Q: What surface of the target does this nanobody cover?

A: It covers a patch made mostly of loops on an SCP domain-containing protein from Debaryomycetaceae. The structures and binding effects here are all model predictions, so experiments could disagree.

Q: The target sequence is: MKLSFSAALALASVVTAKTVYVTEYHITTVNGAVGTTQVGLQTEGEQTPTTQQTPTTLVTKTSSTSSKPATTSTDEPAASSSSSSDDPIYADIAKSSGLDATFAKNILDAHNEKRALHSAGKLSWDKDVYEYAQAYADKYDCSGQLTHSGGEYGENLAVGYSDGVSALDAWYAEGDNFDYNSGSTYDHFTQVVWKDTTKLGCAIKDCSAKNWGHYIICSYDPSGNMVGETKANVLPPQ

The starting nanobody is: EVQLVESGGGLVQAGGSLRLSCVASGITFGLKYMAWYRQPPGNERDWVATIFHKRIKYADSVKGRFTVSRDNAKNTLYLQMNSLEPEDTATYYCWDQFRRIWGQGTLVTVSS

Predicted complex (target, then binder):
Amino acid sequence: MKLSFSAALALASVVTAKTVYVTEYHITTVNGAVGTTQVGLQTEGEQTPTTQQTPTTLVTKTSSTSSKPATTSTDEPAASSSSSSDDPIYADIAKSSGLDATFAKNILDAHNEKRALHSAGKLSWDKDVYEYAQAYADKYDCSGQLTHSGGEYGENLAVGYSDGVSALDAWYAEGDNFDYNSGSTYDHFTQVVWKDTTKLGCAIKDCSAKNWGHYIICSYDPSGNMVGETKANVLPPQ
Amino acid sequence: EVQLVESGGGLVQAGGSLRLSCVASGITFGLKYMAWYRQPPGNERDWVATIFHKRIKYADSVKGRFTVSRDNAKNTLYLQMNSLEPEDTATYYCWDQFRRIWGQGTLVTVSS
């Protein structure tokens, strides 16, 4: 029995007292501090934690950090011509102050492309949801540590990516082995394709000066990833 | 260090009621994203109910009989269980979805 990595199985959890959970996958990803349904540290009423010690949150920059390519390049963005600029789903992009309209359209279209595979309706960009995400992104320190905002919206976080679409692709790829029959798990993928979510707002911050690529936050309304609702909201691809 | 401790389990006759409590200690924000699960003897852990910010949902098997609530001043999540049936016999766990932690469980036995 040479590979009996034996018990290797349990060891990682024993070390968690002061180290990164290797098995933190349940809710966090390489680039997410926690799953998409996590809230910030505030309860209503500004309960300021005075003596609470924050657990160590660790983010591993493993996904696509090499993503320089990107390049897609080339072809004509024929896709852009496929959507009418008059489609109501884009209307709030123009109303979203400080927003790069190309970033917003690209990440919205990327969501809706994946959602169509899962029989989920299109998301619409929403100015208020965007403003929430942008305000939170403005506070991000580019440290590589990711913490959810704690608001009412669903939330996907990423850092270390070249652009919004690359972050979306990484979130979606978490679903490669998703068990649609159980509906017992949730992650970034489940929020992306969450059927009952109708509104999207995302922000991006350049963290390349600290070698963390870009920080992307997407907020979702209504929030997805509610335990007990996954099977009804995360449908198999068609 | 955050801990969840369930209590209120015990032996009850079919048709009876119990109220379970889940007390959280060491938390820095309220019980916004919580769920109840149960594990019948010899079976897997099954979802029972969720309280998710302002939304509440129940498994079909308990809808109308069970009610989840929370008291933020006491950092306590409750499960009121009415019209209990022998099939409700299980160890009941609270789950903090934000922190990804389980309580230790409280056993409920419903006798026929």
């Amino acid at each position: 029995m040479k590979l009996s990595f034996s018990a290797a199985l349990a060891l990682a959890s024993v070390v968690t007292a002061k180290t990164v959970y290797v098995t933190e996958y349940h809710i966090t990803t390489v680039n997410g501090a926690v799953g998409t349904t996590q809230v910030g540290l505030q309860t209503e009423g500004e309960q300021t934690p005075t003596t609470q010690q924050t657990p160590t949150t660790l983010v591993t920059k493993t996904s696509s950090t090499s993503s320089k390519p990107a390049t897609t390049s080339t072809d004509e963005p024929a896709a852009s011509s496929s959507s009418s600029s008059d489609d109501p789903i884009y209307a709030d992009i123009a109303k979203s102050s400080g927003l790069d309209a190309t970033f917003a359209k690209n990440i919205l279209d990327a969501h809706n492309e994946k959602r169509a595979l899962h029989s989920a309706g299109k998301l619409s960009w929403d100015k208020d949801v965007y403003e929430y995400a942008q305000a939170y992104a403005d506070k991000y320190d580019c440290s590589g540590q990711l913490t959810h905002s704690g608001g009412e919206y669903g939330e996907n976080l990423a850092v270390g990516y070249s652009d919004g679409v690359s972050a979306l692709d990484a979130w979606y790829a978490e679903g490669d082995n998703f068990d649609y029959n159980s509906g017992s798990t949730y992650d970034h993928f489940t929020q992306v394709v969450w059927k009952d979510t109708t509104k999207l707002g995302c922000a991006i911050k350049d963290c390349s000066a600290k070698n963390w690529g870009h920080y992307i936050i997407c907020s979702y309304d209504p929030s997805g990833n509610m335990v007990g609702e996954t099977k009804a909201n995360v449908l198999p691809p068609q | 260090e955050v801990q969840l401790v369930e209590s209120g389990g015990g032996l009850v006759q079919a048709g009876g009621s119990l109220r379970l409590s889940c007390v959280a200690s060491g938390i820095t924000f309220g019980l916004k994203y919580m769920a109840w699960y149960r594990q019948p003897p010899g079976n897997e852990r099954d979802w029972v109910a969720t309280i998710f910010h302002k939304r509440i949902k129940y498994a079909d098997s308990v809808k109308g009989r069970f009610t989840v609530s929370r008291d933020n001043a006491k950092n306590t999540l409750y499960l009121q269980m009415n019209s209990l049936e022998p099939e409700d016999t299980a160890t009941y766990y609270c789950w903090d979805q934000f922190r990804r932690i389980w309580g230790q469980g409280t056993l409920v036995t419903v006798s026929s």

How do they meet, numbering each chain sequentially rather than by an antibody scheme?

A: Binder Y37, W47, T50, F52, R55, K57 and Q97 line the target loop from S223 to E229. Binder Y33, H53 and K54 engage target G151 and E152. Binder Q97 and R100 rest against target Y186.

Q: Does the F29S+F52Q+H53N variant enhance binding?

A: Yes, it is predicted to, and it becomes the template, the best design so far and the base for further swaps. In CDR2, Q52 keeps phenylalanine's contact with target M226, loses N225, and hydrogen-bonds to S223 and the G224 backbone. N53 bonds to the backbone of target E152, where histidine bonds to its side chain. In CDR1, S29 gives up target T43. The pose shifts, and binder K57 loses its salt bridge to target E229. Amides may suit these exposed loop backbones, but no swap can be credited alone.

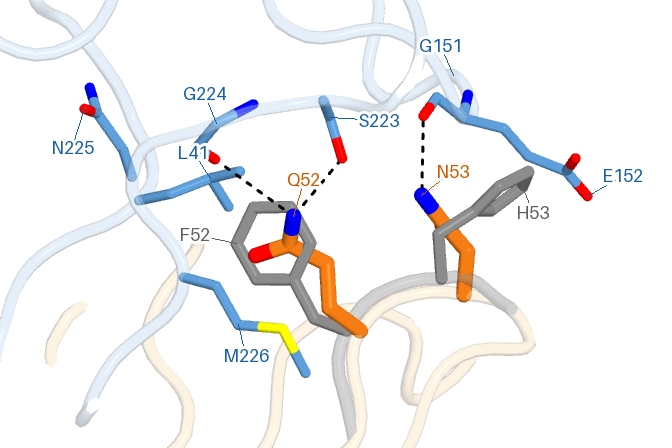
F52Q+H53N near target E152, S223, G224 and M226, with the old binder overlaid on the new pose, old side chains gray, new ones orange and target residues blue. In every panel, a dashed line is a polar contact in that particular model; the text follows the consensus of the predictions, so the two can differ.

Q: Characterise the binding outcome of Y33K+F98W.

A: Predicted binding improves, making this the template. In CDR1, tyrosine's hydrogen bond to the target G151 backbone gives way to lysine's bonds with S223 and the Y153 backbone, linking two loops. In CDR3, F98 meets only target G150, whereas W98 spreads across H148, G150, G151 and E155 and bonds to the G151 backbone. Binder Q52 and R55 lose their bonds to the target S223 side chain as the pose adjusts. Either swap could supply the gain.

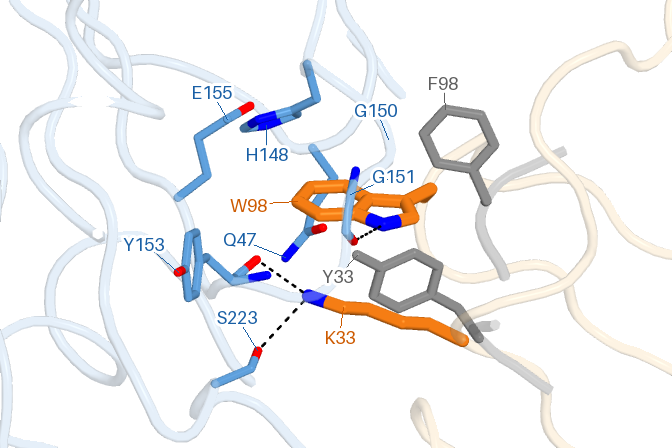
Y33K+F98W beside target H148, G150, G151, Y153, E155 and S223.

Q: Can the Q97Y variant out-bind the template?

A: No, it is predicted to fall far short. Q97, in CDR3, lies against target Y186 and hydrogen-bonds to the N225 backbone. With tyrosine, the nanobody cannot be placed reliably. The ring may be too bulky to reproduce that fit, and Q97 stays.

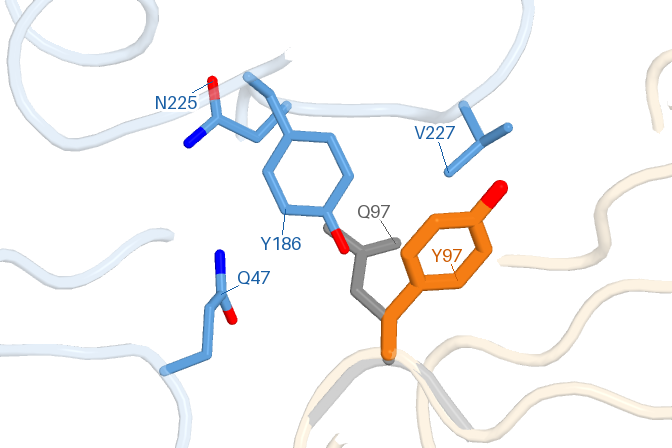
Q97Y laid onto the template's pose, near target Y186, N225 and V227.

Q: Give a verdict on K33Y+R99N: tighter, looser, or the same?

A: Much looser in the prediction, so neither swap is kept. The nanobody sits differently, and Y33 bonds to the target G151 backbone instead of Y153 and S223. Binder position 99 has no lasting contact either way, which makes the missing lysine the likelier cause.

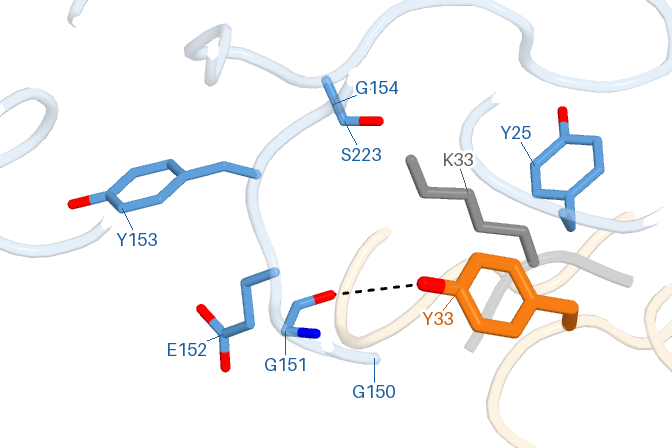
K33Y with target G151, E152, Y153 and S223.

Q: Does W98I+I101V enhance binding?

A: No, predicted binding is about the same, and the template stands. Of tryptophan's contacts, I98 retains only target G150, while binder position 101 makes no stable contact before or after. A smaller hydrophobic side chain may be enough at 98, though V101 could be compensating.

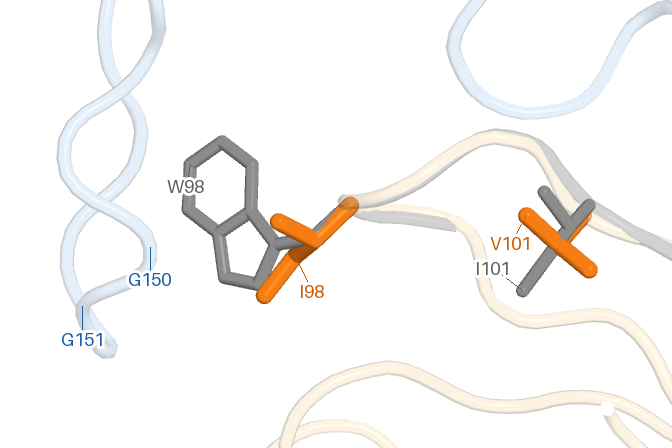
W98I+I101V with target G150 and G151, the old binder overlaid on the new pose.

Q: How would you characterise binding with R100D?

A: It is predicted to improve, and D100 joins the template. This CDR3 arginine only grazes target V20, and aspartate has no consistent partner. As the pose shifts, binder W95 meets target V227 and binder K57 meets target G228. The benefit may come from that repositioning, or from bringing less positive charge to an acidic target.

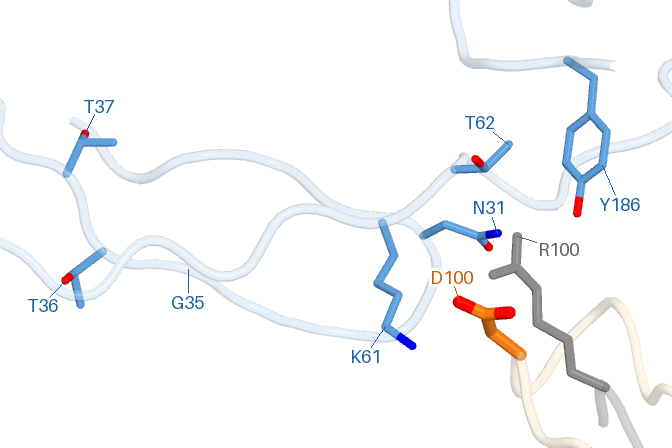
R100D with target T36, K61, T62 and Y186.

Q: Can S29T+K33R+N53S out-bind the template?

A: No, it falls short in the prediction and is set aside. R33 keeps lysine's hydrogen bonds and adds one to the target G224 backbone, while S53 adds one to the target E152 side chain. T29 merely brushes target S149 and G150. Although binder K32 gains a salt bridge to target E152, positions 33 and 53 stop packing there, and binder W98 stops packing against target G151. The extra polar contacts may not repay the poorer fit, but the swaps cannot be separated.

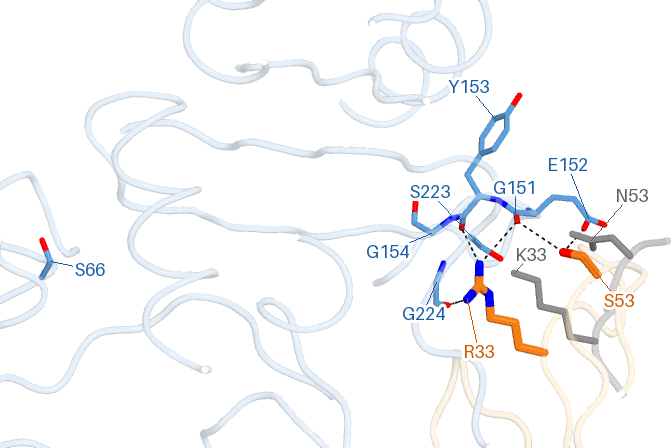
K33R+N53S among target E152, Y153, S223 and G224.

Q: Is K33Y+D100M tighter, looser, or the same?

A: Far looser, as computed, so the template holds. No dependable pose emerges from which to read new contacts. Binder D100 has no firm contact to lose, whereas K33 engages target E152, Y153 and S223. Suspicion falls on position 33, without clearing the methionine.

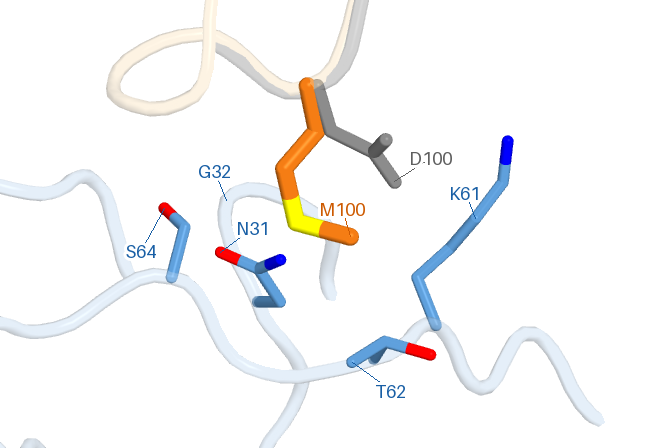
D100M laid onto the template's pose, near target N31, K61 and T62.

Q: Does K54D enhance binding?

A: Yes, it enhances predicted binding and is carried forward. The pose shifts, but neither side chain at this CDR2 position holds onto the target, so contacts do not explain the gain. As with R100D, reduced positive charge may help.

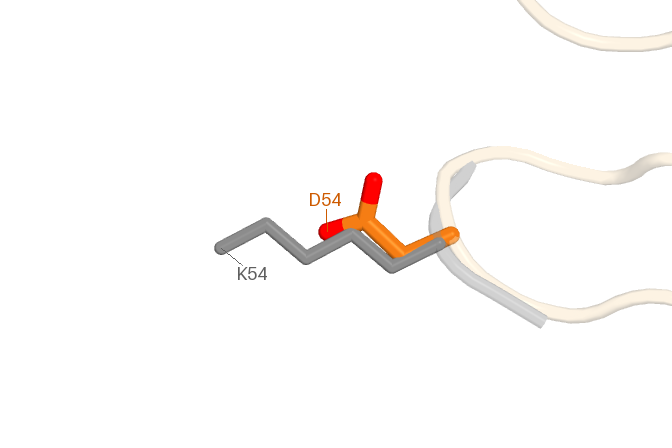
K54D, with no target residue close enough to draw.

Q: Characterise the outcome of K33T.

A: Predicted binding is severely impaired, and K33 stays. Threonine loses the contacts with target E152, Y153 and S223, and the nanobody adopts another pose. This swap isolates position 33, suggesting that lysine's reach and terminal amine help hold the two target loops.

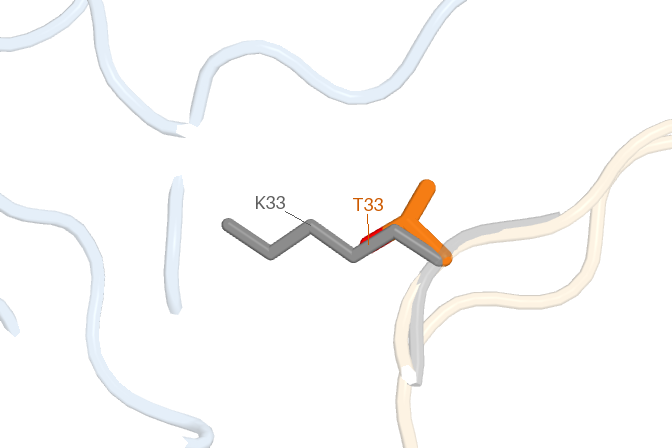
K33T with the old binder overlaid on the new pose and no target residue near enough to draw.

Q: Can S29T alone out-bind the template?

A: No, the prediction is roughly a tie, so S29 remains. Both side chains just skim target G150. This suggests that the loss with S29T+K33R+N53S comes from one or both of the other swaps.

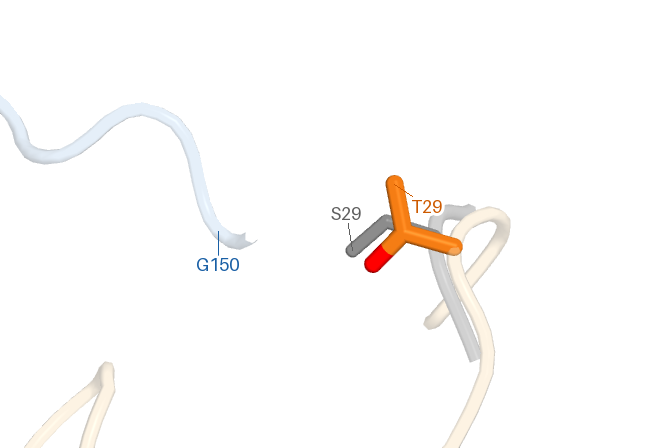
S29T beside target G150.

Q: What is the verdict on S29Y+K33G+W95N?

A: Much looser predicted binding, with no trustworthy pose, so the design is dropped. Glycine removes the lysine's bridging side chain, and N95 replaces a CDR3 ring that rests on target Y186 and V227. Y29 adds bulk where serine hardly reaches target G150. Losing K33 might suffice, leaving the cost of the others unknown.

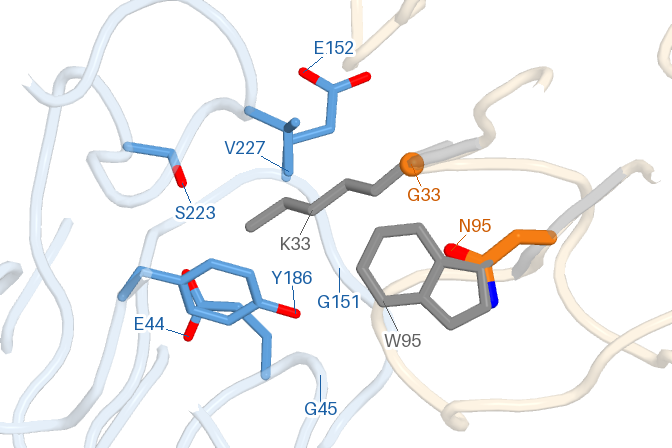
K33G+W95N laid onto the template's pose, with target E152, Y186, S223 and V227.

Q: Does W98N enhance binding?

A: No, it reduces predicted binding, and W98 is retained. Asparagine preserves the hydrogen bonds to the target G150 and G151 backbones but loses packing against H148, G151 and E155. Since the isoleucine design ties with similarly limited packing and without those bonds, hydrophobic character may be what matters here.

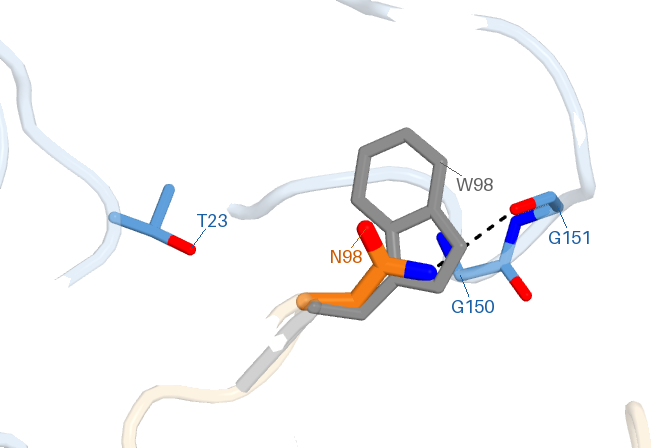
W98N near target G150 and G151, the old binder overlaid on the new pose.

Q: Characterise binding with T50M.

A: It is predicted to be impaired, leaving the template unchanged. T50, in CDR2, touches target M226 and hydrogen-bonds to the V227 backbone. Methionine lies against both residues but lacks that bond, and binder W95 loses its contact with target V227. The longer side chain may crowd this loop.

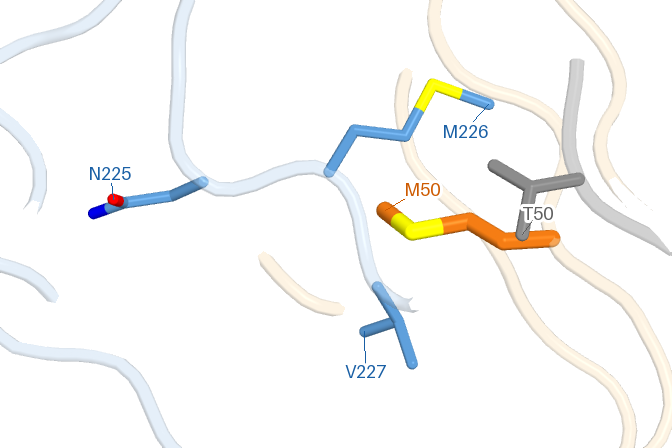
T50M beside target N225, M226 and V227.

Q: Can T50N+D100T out-bind the template?

A: No, its modelled binding falls far short, and neither swap is adopted. N50 keeps threonine's contact with target M226 and its bond to the V227 backbone, while T100 picks up target V39. However, binder W95 again leaves target V227, and binder W98 loses its bond to the target G150 backbone. Threonine's shape may matter at 50, or giving up D100 may be costly, or both.

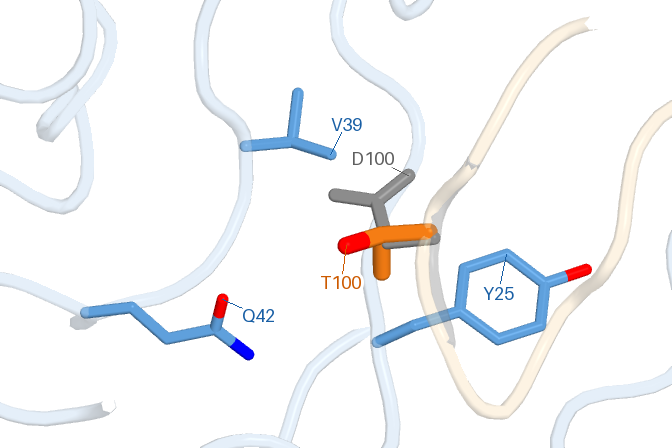
D100T near target Y25, V39 and Q42, the old binder overlaid on the new pose.

Q: Which design is best overall?

A: The one carrying F29S+Y33K+F52Q+H53N+K54D+F98W+R100D. It is predicted to bind far better than the start, and its interface is modelled with confidence.

Its sequence is: EVQLVESGGGLVQAGGSLRLSCVASGITSGLKKMAWYRQPPGNERDWVATIQNDRIKYADSVKGRFTVSRDNAKNTLYLQMNSLEPEDTATYYCWDQWRDIWGQGTLVTVSS

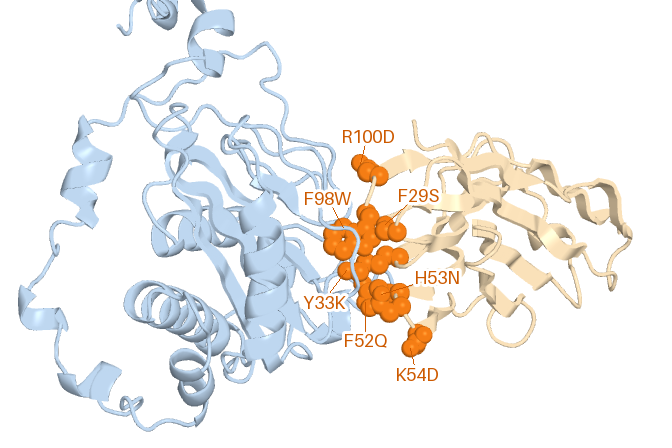
The whole final complex, with the target pale blue, the binder pale orange and side chains that differ from the start as orange spheres.

Q: What does this target want from a binder?

A: The predictions favor hydrogen bonds to its loop backbones, supported by hydrophobic packing. The clearest binder preferences are lysine at 33, bridging target Y153 and S223, and glutamine at 97, reaching target Y186 and N225. They also favor compact threonine at 50, beside target M226 and V227, and a hydrophobic residue at 98, over target G150.

The best design also has amides at 52 and 53, bonding to target G224 and E152, and tryptophan at 95, against target Y186 and V227, though none is tested alone. At the margins, the predictions prefer aspartate to the original positive residues at 54 and 100, and accept serine or threonine at 29. They argue against replacing K33, and against tyrosine at 97, methionine at 50 or asparagine at 98.